The target was a DUF7455 domain-containing protein from Actinomycetes, with the sequence: MENTTETTKLLVSDRCDVCGAQAYMRVQLAGGELLFCAHHGNANKAKLEPITLEWHDQSSDLNQA

The starting antibody Fv, its heavy (HC) and light (LC) chains each numbered sequentially, was: VH: EVQLVESGAEVKKPGSSVKVSCKASGGNFNDYAISWVRQAPGQGLEWMGRIFPLFRVARYAQKFQGRVTITADESTSTAYMELSSLRSEDTAVYYCARIDWETDTPAFDYWGQGTTVTVSS VL: QSALTQPASVSGSLGQSVTISCTGTSSDLGRYKYFSWYQQHPGKAPNLMIYDTNRASGVSNRFSGSKSGNTASLTISGLQAEDEADYYCSSYDGNDRIVFGGGTKLTVL

Folding the sequences together gives this model.
């Protein structure tokens, strides 16, 4: 699959699919994407990372806020 | 051996709700994204929404936002779609379909048999 | 209204080839230009034929898929009577929602 899209930056309006907090990770799976806050993204990383097409992580921005 | 089996046909009055089930077997339900797709008589396919059962996270087509709720029960490998405030134009066949993210086929490779919902007074 | 445009109908004679197009726009489609194609016979559930440009398991090599930019094409060669069906393309919009084209009725003459 050719991916020619721009970077998948997350905005303040993007919310964690699990808890509704600000999302800092965008995880692309075959069946769609999931948005995670840093907590839920880190909690699921071991399970999801091997099957992820793209894992975009902005959680370093959290430490700067 | 993967199979999706939907609940039986429904006849409903305008203003009521319907809840259709989709039981999965033969695979790992927590690896699925389950979508609901409807088709009105003589019309095309219309995607309504999707759930990731593992996370119980759903996303809906804008047209159905506020009227549709999609849920999943991991213990019974069953997804549900509930459509509220029914109108005559909601008369359609409702399909569930899966994408299994552990396979190399990221598309709807298995579909339920379809559930006919008729909304009439 | 669908973000993916298909012709309403196409036709071809036994043994010939037909091509069905499916076109979206950059503003409507997501960052992954990932198309799939489904065949539907009357009274039956849709059946996966092509995912991206690959044939689904068990699908005849008479079916092929291609894409260029925001357009996908399904080509059916060596038309047979059982190919007469409705065909739908699908892709993702810019909000990670799935969209279907309006469908194309293939008539085999």
């Amino acid at each position: 699959m050719e991916n020619t899209t721009e970077t998948t930056k997350l905005l303040v309006s993007d919310r964690c699919d699990v808890c509704g907090a600000q999302a800092y990770m965008r995880v692309q799976l075959a069946g769609g994407e999931l948005l995670f806050c840093a907590h839920h993204g880190n909690a699921n990383k071991a399970k999801l990372e091997p099957i992820t097409l793209e894992w975009h992580d902005q959680s370093s921005d959290l430490n700067q806020a | 051996e993967v199979q999706l089996v939907e609940s039986g046909a429904e006849v409903k009055k305008p203003g009521s709700s319907v809840k259709v089930s989709c039981k999965a077997s033969g695979g790992n339900f927590n690896d699925y994204a389950i979508s609901w797709v409807r088709q009105a008589p003589g019309q095309g396919l219309e995607w309504m929404g999707r759930i990731f059962p593992l996370f119980r996270v759903a996303r809906y087509a804008q047209k159905f936002q506020g009227r549709v709720t999609i849920t999943a029960d991991e213990s019974t490998s069953t997804a549900y779609m509930e459509l509220s405030s029914l109108r005559s134009e909601d008369t359609a066949v409702y399909y569930c379909a899966r994408i299994d993210w552990e396979t190399d086929t990221p598309a709807f490779d298995y579909w339920g048999q379809g559930t006919t919902v008729t909304v009439s007074s | 209204q669908s973000a993916l445009t298909q012709p309403a109908s196409v036709s071809g004679s036994l043994g010939q080839s037909v091509t069905i197009s499916c076109t979206g726009t950059s503003s409507d489609l997501g960052r992954y230009k990932y198309f799939s194609w489904y065949q539907q016979h009357p009274g039956k559930a849709p059946n996966l034929m092509i995912y991206d440009t690959n044939r689904a398991s068990g699908v005849s090599n008479r079916f092929s898929g291609s894409k260029s930019g925001n357009t996908a094409s399904l080509t059916i060669s060596g038309l047979q009577a059982e190919d007469e069906a409705d065909y739908y393309c699908s892709s993702y919009d810019g909000n990670d929602r799935i969209v279907f084209g309006g469908g194309t009725k293939l008539t085999v003459l």

All structures and effects on binding were computed rather than measured, and reflect how a structure prediction model judged the interface.

Step 1 put arginine in place of LC Tyr32, which lay against target Gln28 and hydrogen-bonded to Glu54. The variant ranked about level with the start, which remained the running best. Arginine only grazed target Leu29, Ala30 and Leu53, while LC Arg31 gained contact with target Asn3, suggesting that the tyrosine's contacts were dispensable.

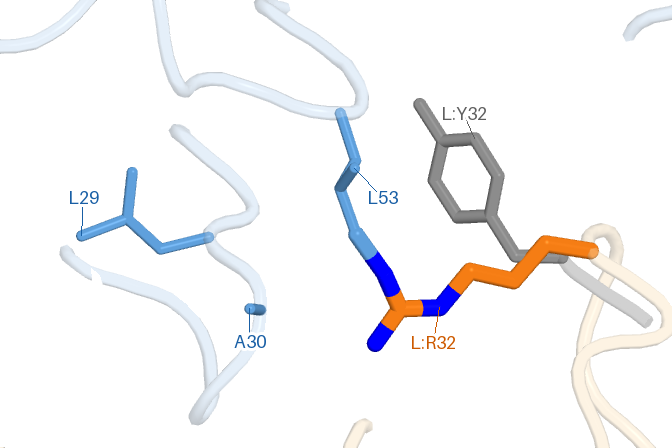
Arginine (orange) in place of LC Tyr32 (gray), with target Leu29, Ala30 and Leu53 (blue). Dashes in these pictures mark polar contacts in a single prediction; some don't hold up in repeat predictions, and the text doesn't count them.

Step 2 put leucine in place of HC Trp101, a CDR-H3 residue resting against target Leu29 and Ile51. Predicted affinity increased, and the mutation was carried forward. Leucine kept the Leu29 contact, though not the one with Ile51 in this model. A smaller aliphatic side chain may have fitted this hydrophobic patch more easily than the bulky indole.

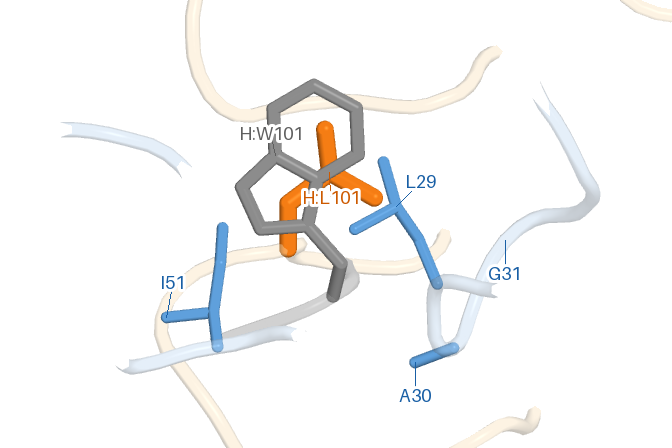
Leucine in place of HC Trp101, with target Leu29, Ala30, Gly31 and Ile51.

Step 3 tested asparagine in place of LC Asp96, which touched target Gly32 and Glu33 and hydrogen-bonded to the Glu33 backbone, despite their like charges. The variant ranked lower and was dropped. Asparagine still touched both residues but hydrogen-bonded to target Gln28 instead. Any relief of charge repulsion apparently did not make up for losing the aspartate.

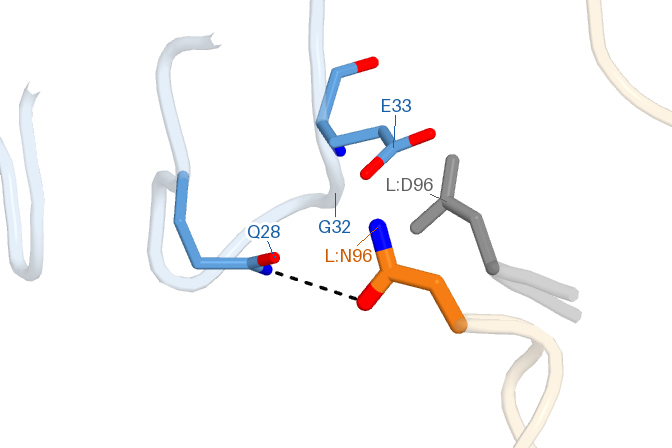
Asparagine in place of LC Asp96, with target Gln28, Gly32 and Glu33.

Step 4 put glutamine in place of the same LC Asp96, beside target Gly32 and Glu33. The modelled interaction got weaker. Glutamine bonded to target Gln28 and touched Glu33 without the backbone hydrogen bond, and HC Ala33 and Phe52 lost contact with target Gly31. The longer side chain may have nudged the target loop out of position.

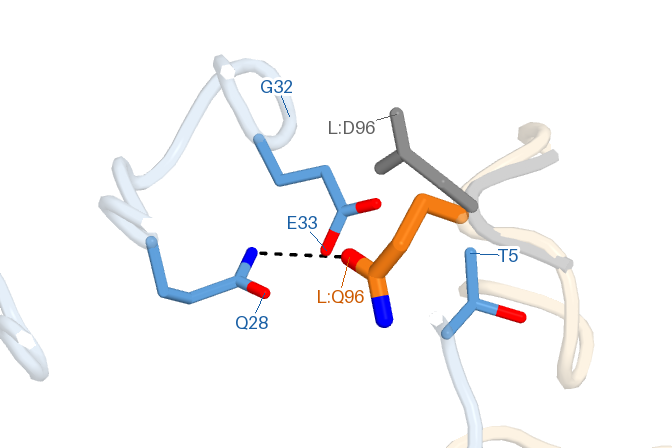
Glutamine in place of LC Asp96, with target Thr5, Gln28, Gly32 and Glu33.

Step 5 introduced lysine in place of HC Arg50, which hydrogen-bonded to the backbone of target Gly31. This was predicted to weaken binding, so arginine stayed. Lysine made the same bond, HC Arg59 gained one to the backbone of target Glu33, and HC Ala33 lost contact with Gly31. These shifts did not clearly explain the result, though arginine's broad, flat guanidinium group may have suited the site better.

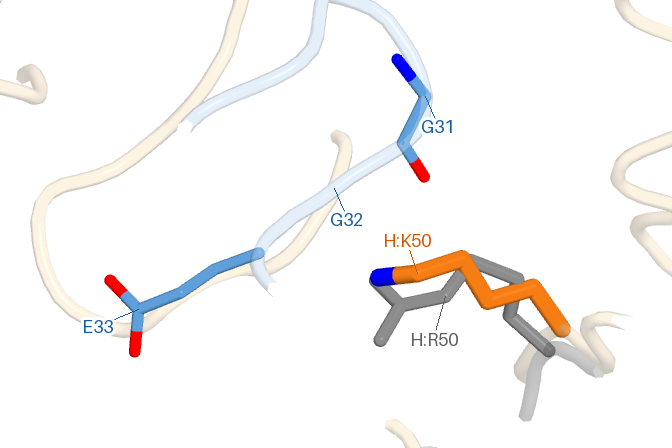
Lysine in place of HC Arg50, with target Gly31, Gly32 and Glu33.

Step 6 put glutamate in place of LC Asp96, the partner of the target Glu33 backbone. Predicted affinity decreased, and aspartate was retained. Glutamate remained close to the negative charge of Glu33 but lost the backbone bond and the target Gly32 contact, suggesting that an acid here also had to be short.

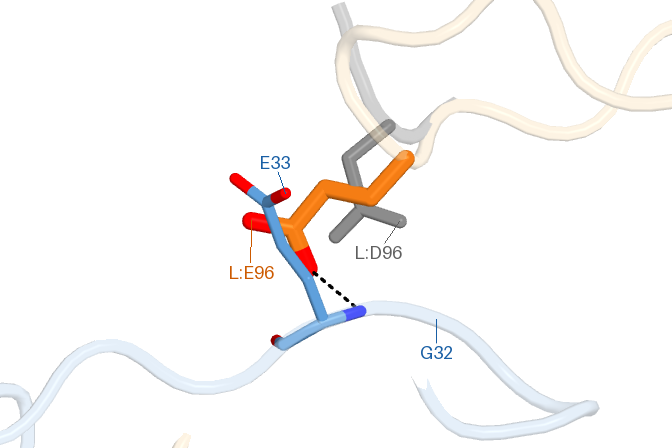
Glutamate in place of LC Asp96, with target Gly32 and Glu33.

Step 7 tested leucine in place of LC Tyr92, which hydrogen-bonded to the backbone of target Ala30 and Gly31 and lay against Gly32. The ranking hardly moved, and the running best stood. Leucine only brushed target Gln28, Ala30 and Gly32, and the salt bridge from HC Arg59 to target Asp17 disappeared. The contacts did not explain why these losses were tolerated.

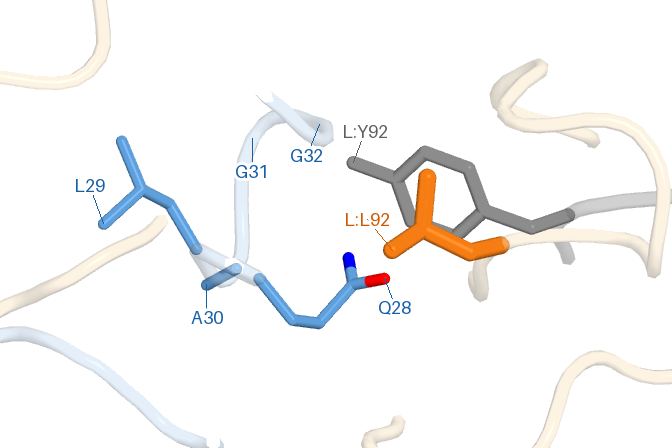
Leucine in place of LC Tyr92, with target residues Gln28 through Gly32.

Step 8 put valine in place of HC Phe55, whose ring in CDR-H2 met target Leu34, Phe36, Asn44 and Leu48. The modelled interaction got stronger, making this the running best. Valine kept only the helix residues Asn44 and Leu48, and some HC contacts with target Ala30 and Gly31 lapsed. The gain therefore seemed to come from fit, with the ring perhaps too large for the space between the target's strand and helix.

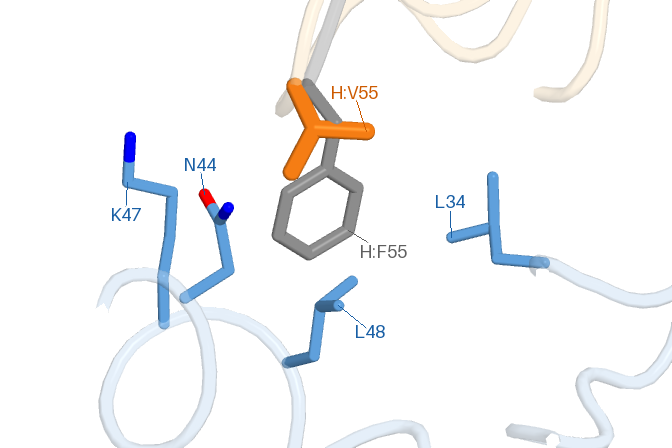
Valine in place of HC Phe55, with target Leu34, Asn44, Lys47 and Leu48.

Step 9 introduced leucine in place of HC Val57, which touched target Asp17 and Leu34. Predicted affinity was essentially unchanged, and valine stayed. Leucine additionally reached target Val18 and Phe36, while HC Val55 lost contact with target Asn44, so the extra reach may have been offset nearby.

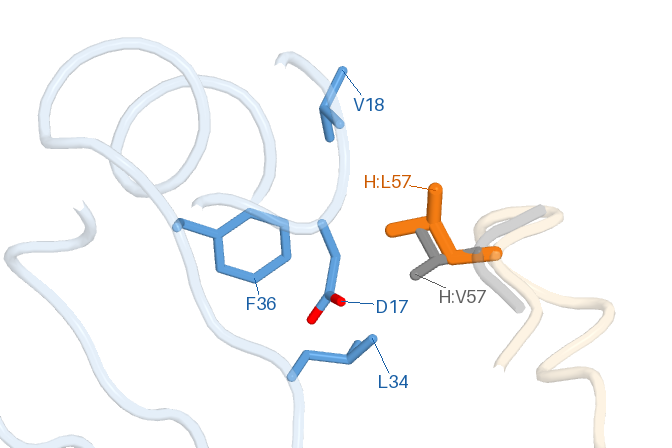
Leucine in place of HC Val57, with target Asp17, Val18, Leu34 and Phe36.

Step 10 again put asparagine in place of LC Asp96, now alongside HC Val55, with the aspartate still touching target Gly32 and bonded to the Glu33 backbone. The variant ranked lower than the running best. This time asparagine preserved those contacts, but HC Arg59 lost its salt bridge to target Glu33. The backbone bond alone thus seemed insufficient to explain the preference for aspartate.

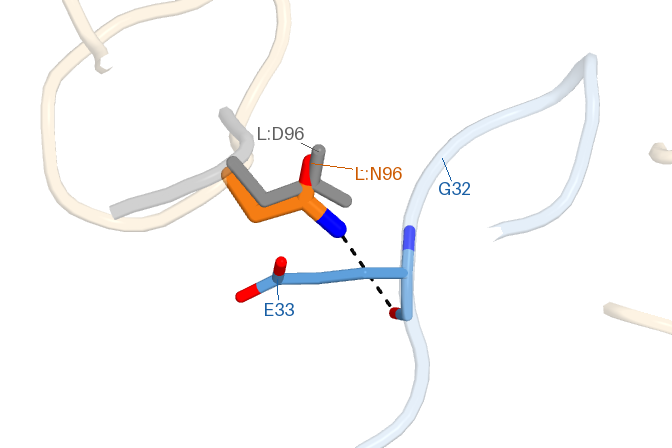
Asparagine in place of LC Asp96, with target Gly32 and Glu33.

Step 11 put lysine in place of HC Asp104, a CDR-H3 residue without persistent target contact. The mutation was predicted to strengthen binding and joined the running best. Lysine lay against target Ile51 and Leu53, while target Ala30 gained a contact from HC Ile99 and a backbone hydrogen bond from LC Tyr92. Lysine formed no salt bridge, so its long hydrocarbon stem probably helped by covering hydrophobic surface that aspartate could not.

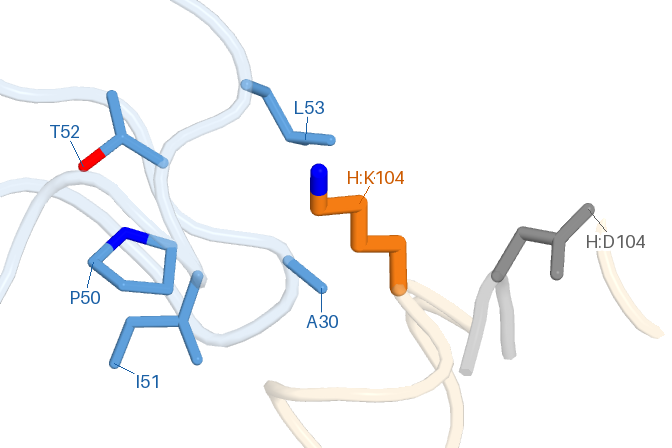
Lysine in place of HC Asp104, with target Ala30, Pro50, Ile51, Thr52 and Leu53.

Step 12 tested alanine in place of HC Val55, which now sat against target Leu34 and Leu48. Predicted affinity decreased, so valine was kept. Alanine scarcely reached Leu34, and although HC Leu54 picked up Leu48, HC Lys104 lost target Ile51. Taken with step 8, this suggested a size optimum, with alanine too small and phenylalanine too large.

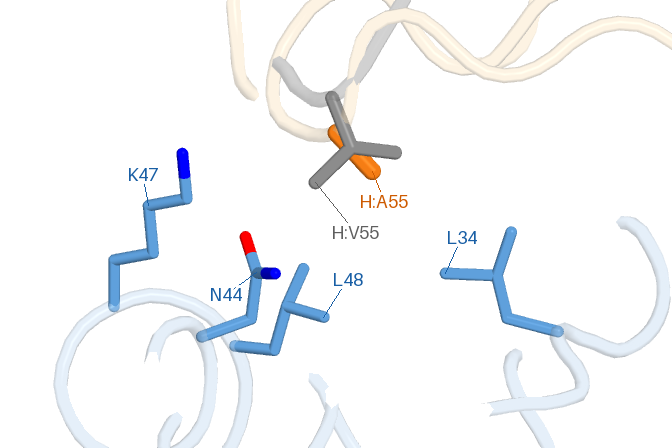
Alanine in place of HC Val55, with target Leu34, Asn44, Lys47 and Leu48.

Step 13 put tryptophan in place of HC Leu54, which touched target Lys47. The modelled interaction was about as strong as before, and the mutation was not kept. Tryptophan met target Leu34, Lys47 and Leu48 and hydrogen-bonded to Asn44, and HC Asp31 formed a salt bridge with Lys47. However, HC Val55 lost target Leu48 and HC Arg59 lost target Asp17, so gains and losses may have cancelled.

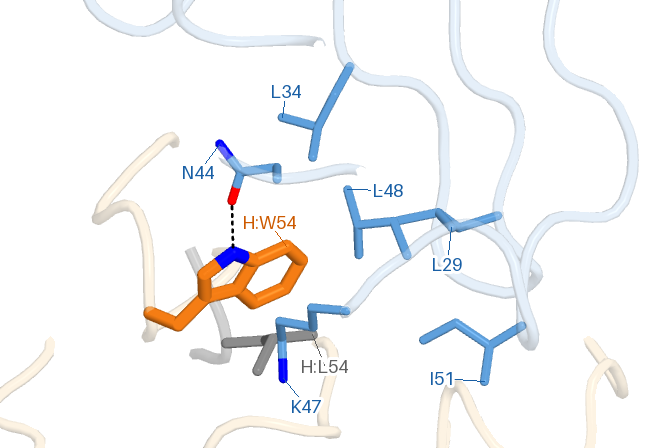
Tryptophan in place of HC Leu54, with target Leu34, Asn44, Lys47 and Leu48.

Step 14 introduced leucine in place of HC Phe52, which spanned target Leu29, Gly31, Gly32 and Leu34. The variant ranked lower and was set aside. Leucine retained only Leu34, and contacts gained elsewhere did not compensate. A flat aromatic ring probably covered the exposed glycine backbone better than a branched side chain could.

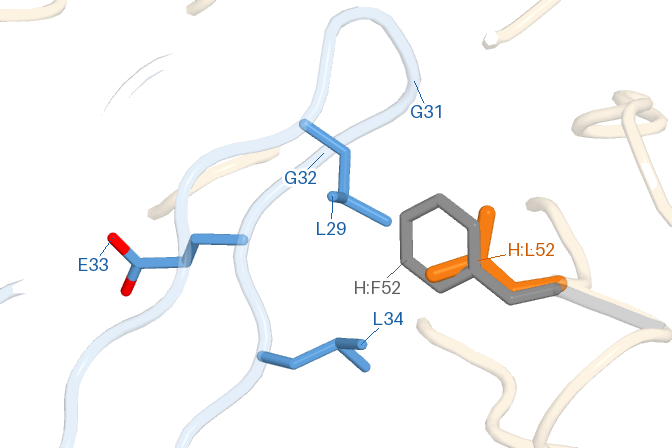
Leucine in place of HC Phe52, with target Leu29, Gly31, Gly32, Glu33 and Leu34.

Step 15 put isoleucine in place of HC Asp31, which only grazed target Ile51. Predicted affinity held steady, leaving the running best unchanged. Isoleucine found no lasting partner, probably because the position lay too far out for a hydrophobic group to help.

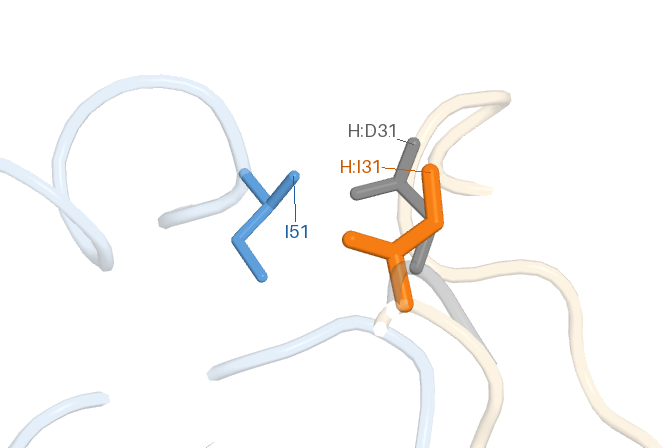
Isoleucine in place of HC Asp31, with target Ile51.

Step 16 tested valine in place of LC Tyr92, which now hydrogen-bonded to the backbone of target Ala30 and touched Gly31. The variant ranked about the same, and tyrosine stayed. Valine made no consistent target contact, implying, as leucine had, that the tyrosine contributed less than its contacts suggested.

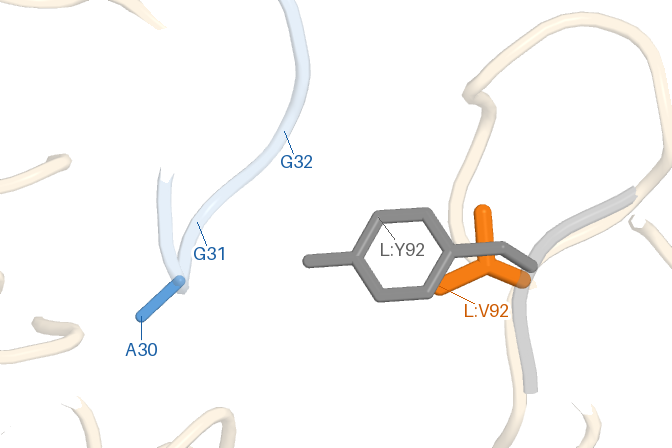
Valine in place of LC Tyr92, with target Ala30, Gly31 and Gly32.

Step 17 put histidine in place of LC Arg31, which had only glancing contact with target Thr7. No appreciable change in binding was predicted, and arginine was retained. Histidine did not steadily engage the target, consistent with a peripheral position.

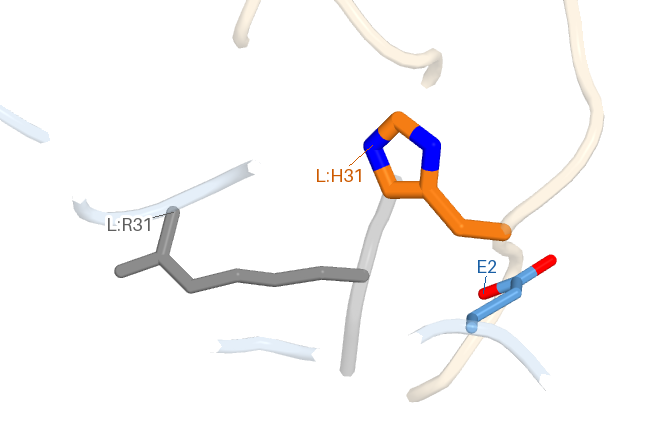
Histidine in place of LC Arg31, with target Glu2.

The overall best design carried leucine in place of HC Trp101, valine in place of HC Phe55 and lysine in place of HC Asp104. It ranked far higher than the start, and its interface was confidently predicted. Its sequence was: VH: EVQLVESGAEVKKPGSSVKVSCKASGGNFNDYAISWVRQAPGQGLEWMGRIFPLVRVARYAQKFQGRVTITADESTSTAYMELSSLRSEDTAVYYCARIDLETKTPAFDYWGQGTTVTVSS VL: QSALTQPASVSGSLGQSVTISCTGTSSDLGRYKYFSWYQQHPGKAPNLMIYDTNRASGVSNRFSGSKSGNTASLTISGLQAEDEADYYCSSYDGNDRIVFGGGTKLTVL

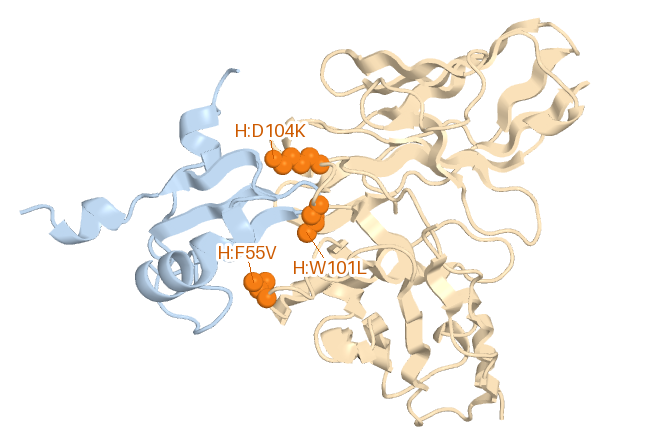
The final complex, with the target pale blue, the binder pale orange and the side chains that differ from the start as orange spheres.

Overall, the predictions favored a binder that enclosed the target's Ala30 to Gly32 turn and covered the flanking hydrophobic residues with side chains of moderate bulk. At the turn, they preferred an aromatic ring at HC 52, arginine over lysine at HC 50, and aspartate at LC 96 against the target Glu33 backbone. On the flanks, they favored valine at HC 55 against target Leu34 and Leu48, leucine at HC 101 against target Leu29, and the long lysine at HC 104 across target Ile51 and Leu53. HC Arg59 formed salt bridges with target Asp17 and Glu33, though it was never varied.

The predictions argued against bulky aromatics at HC 55 and 101, alanine at HC 55, leucine at HC 52, and an amide or longer acid at LC 96. Larger side chains at HC 54 and 57 added contacts without raising predicted affinity, and the mutations tried at HC 31 and LC 31, 32 and 92 made little difference.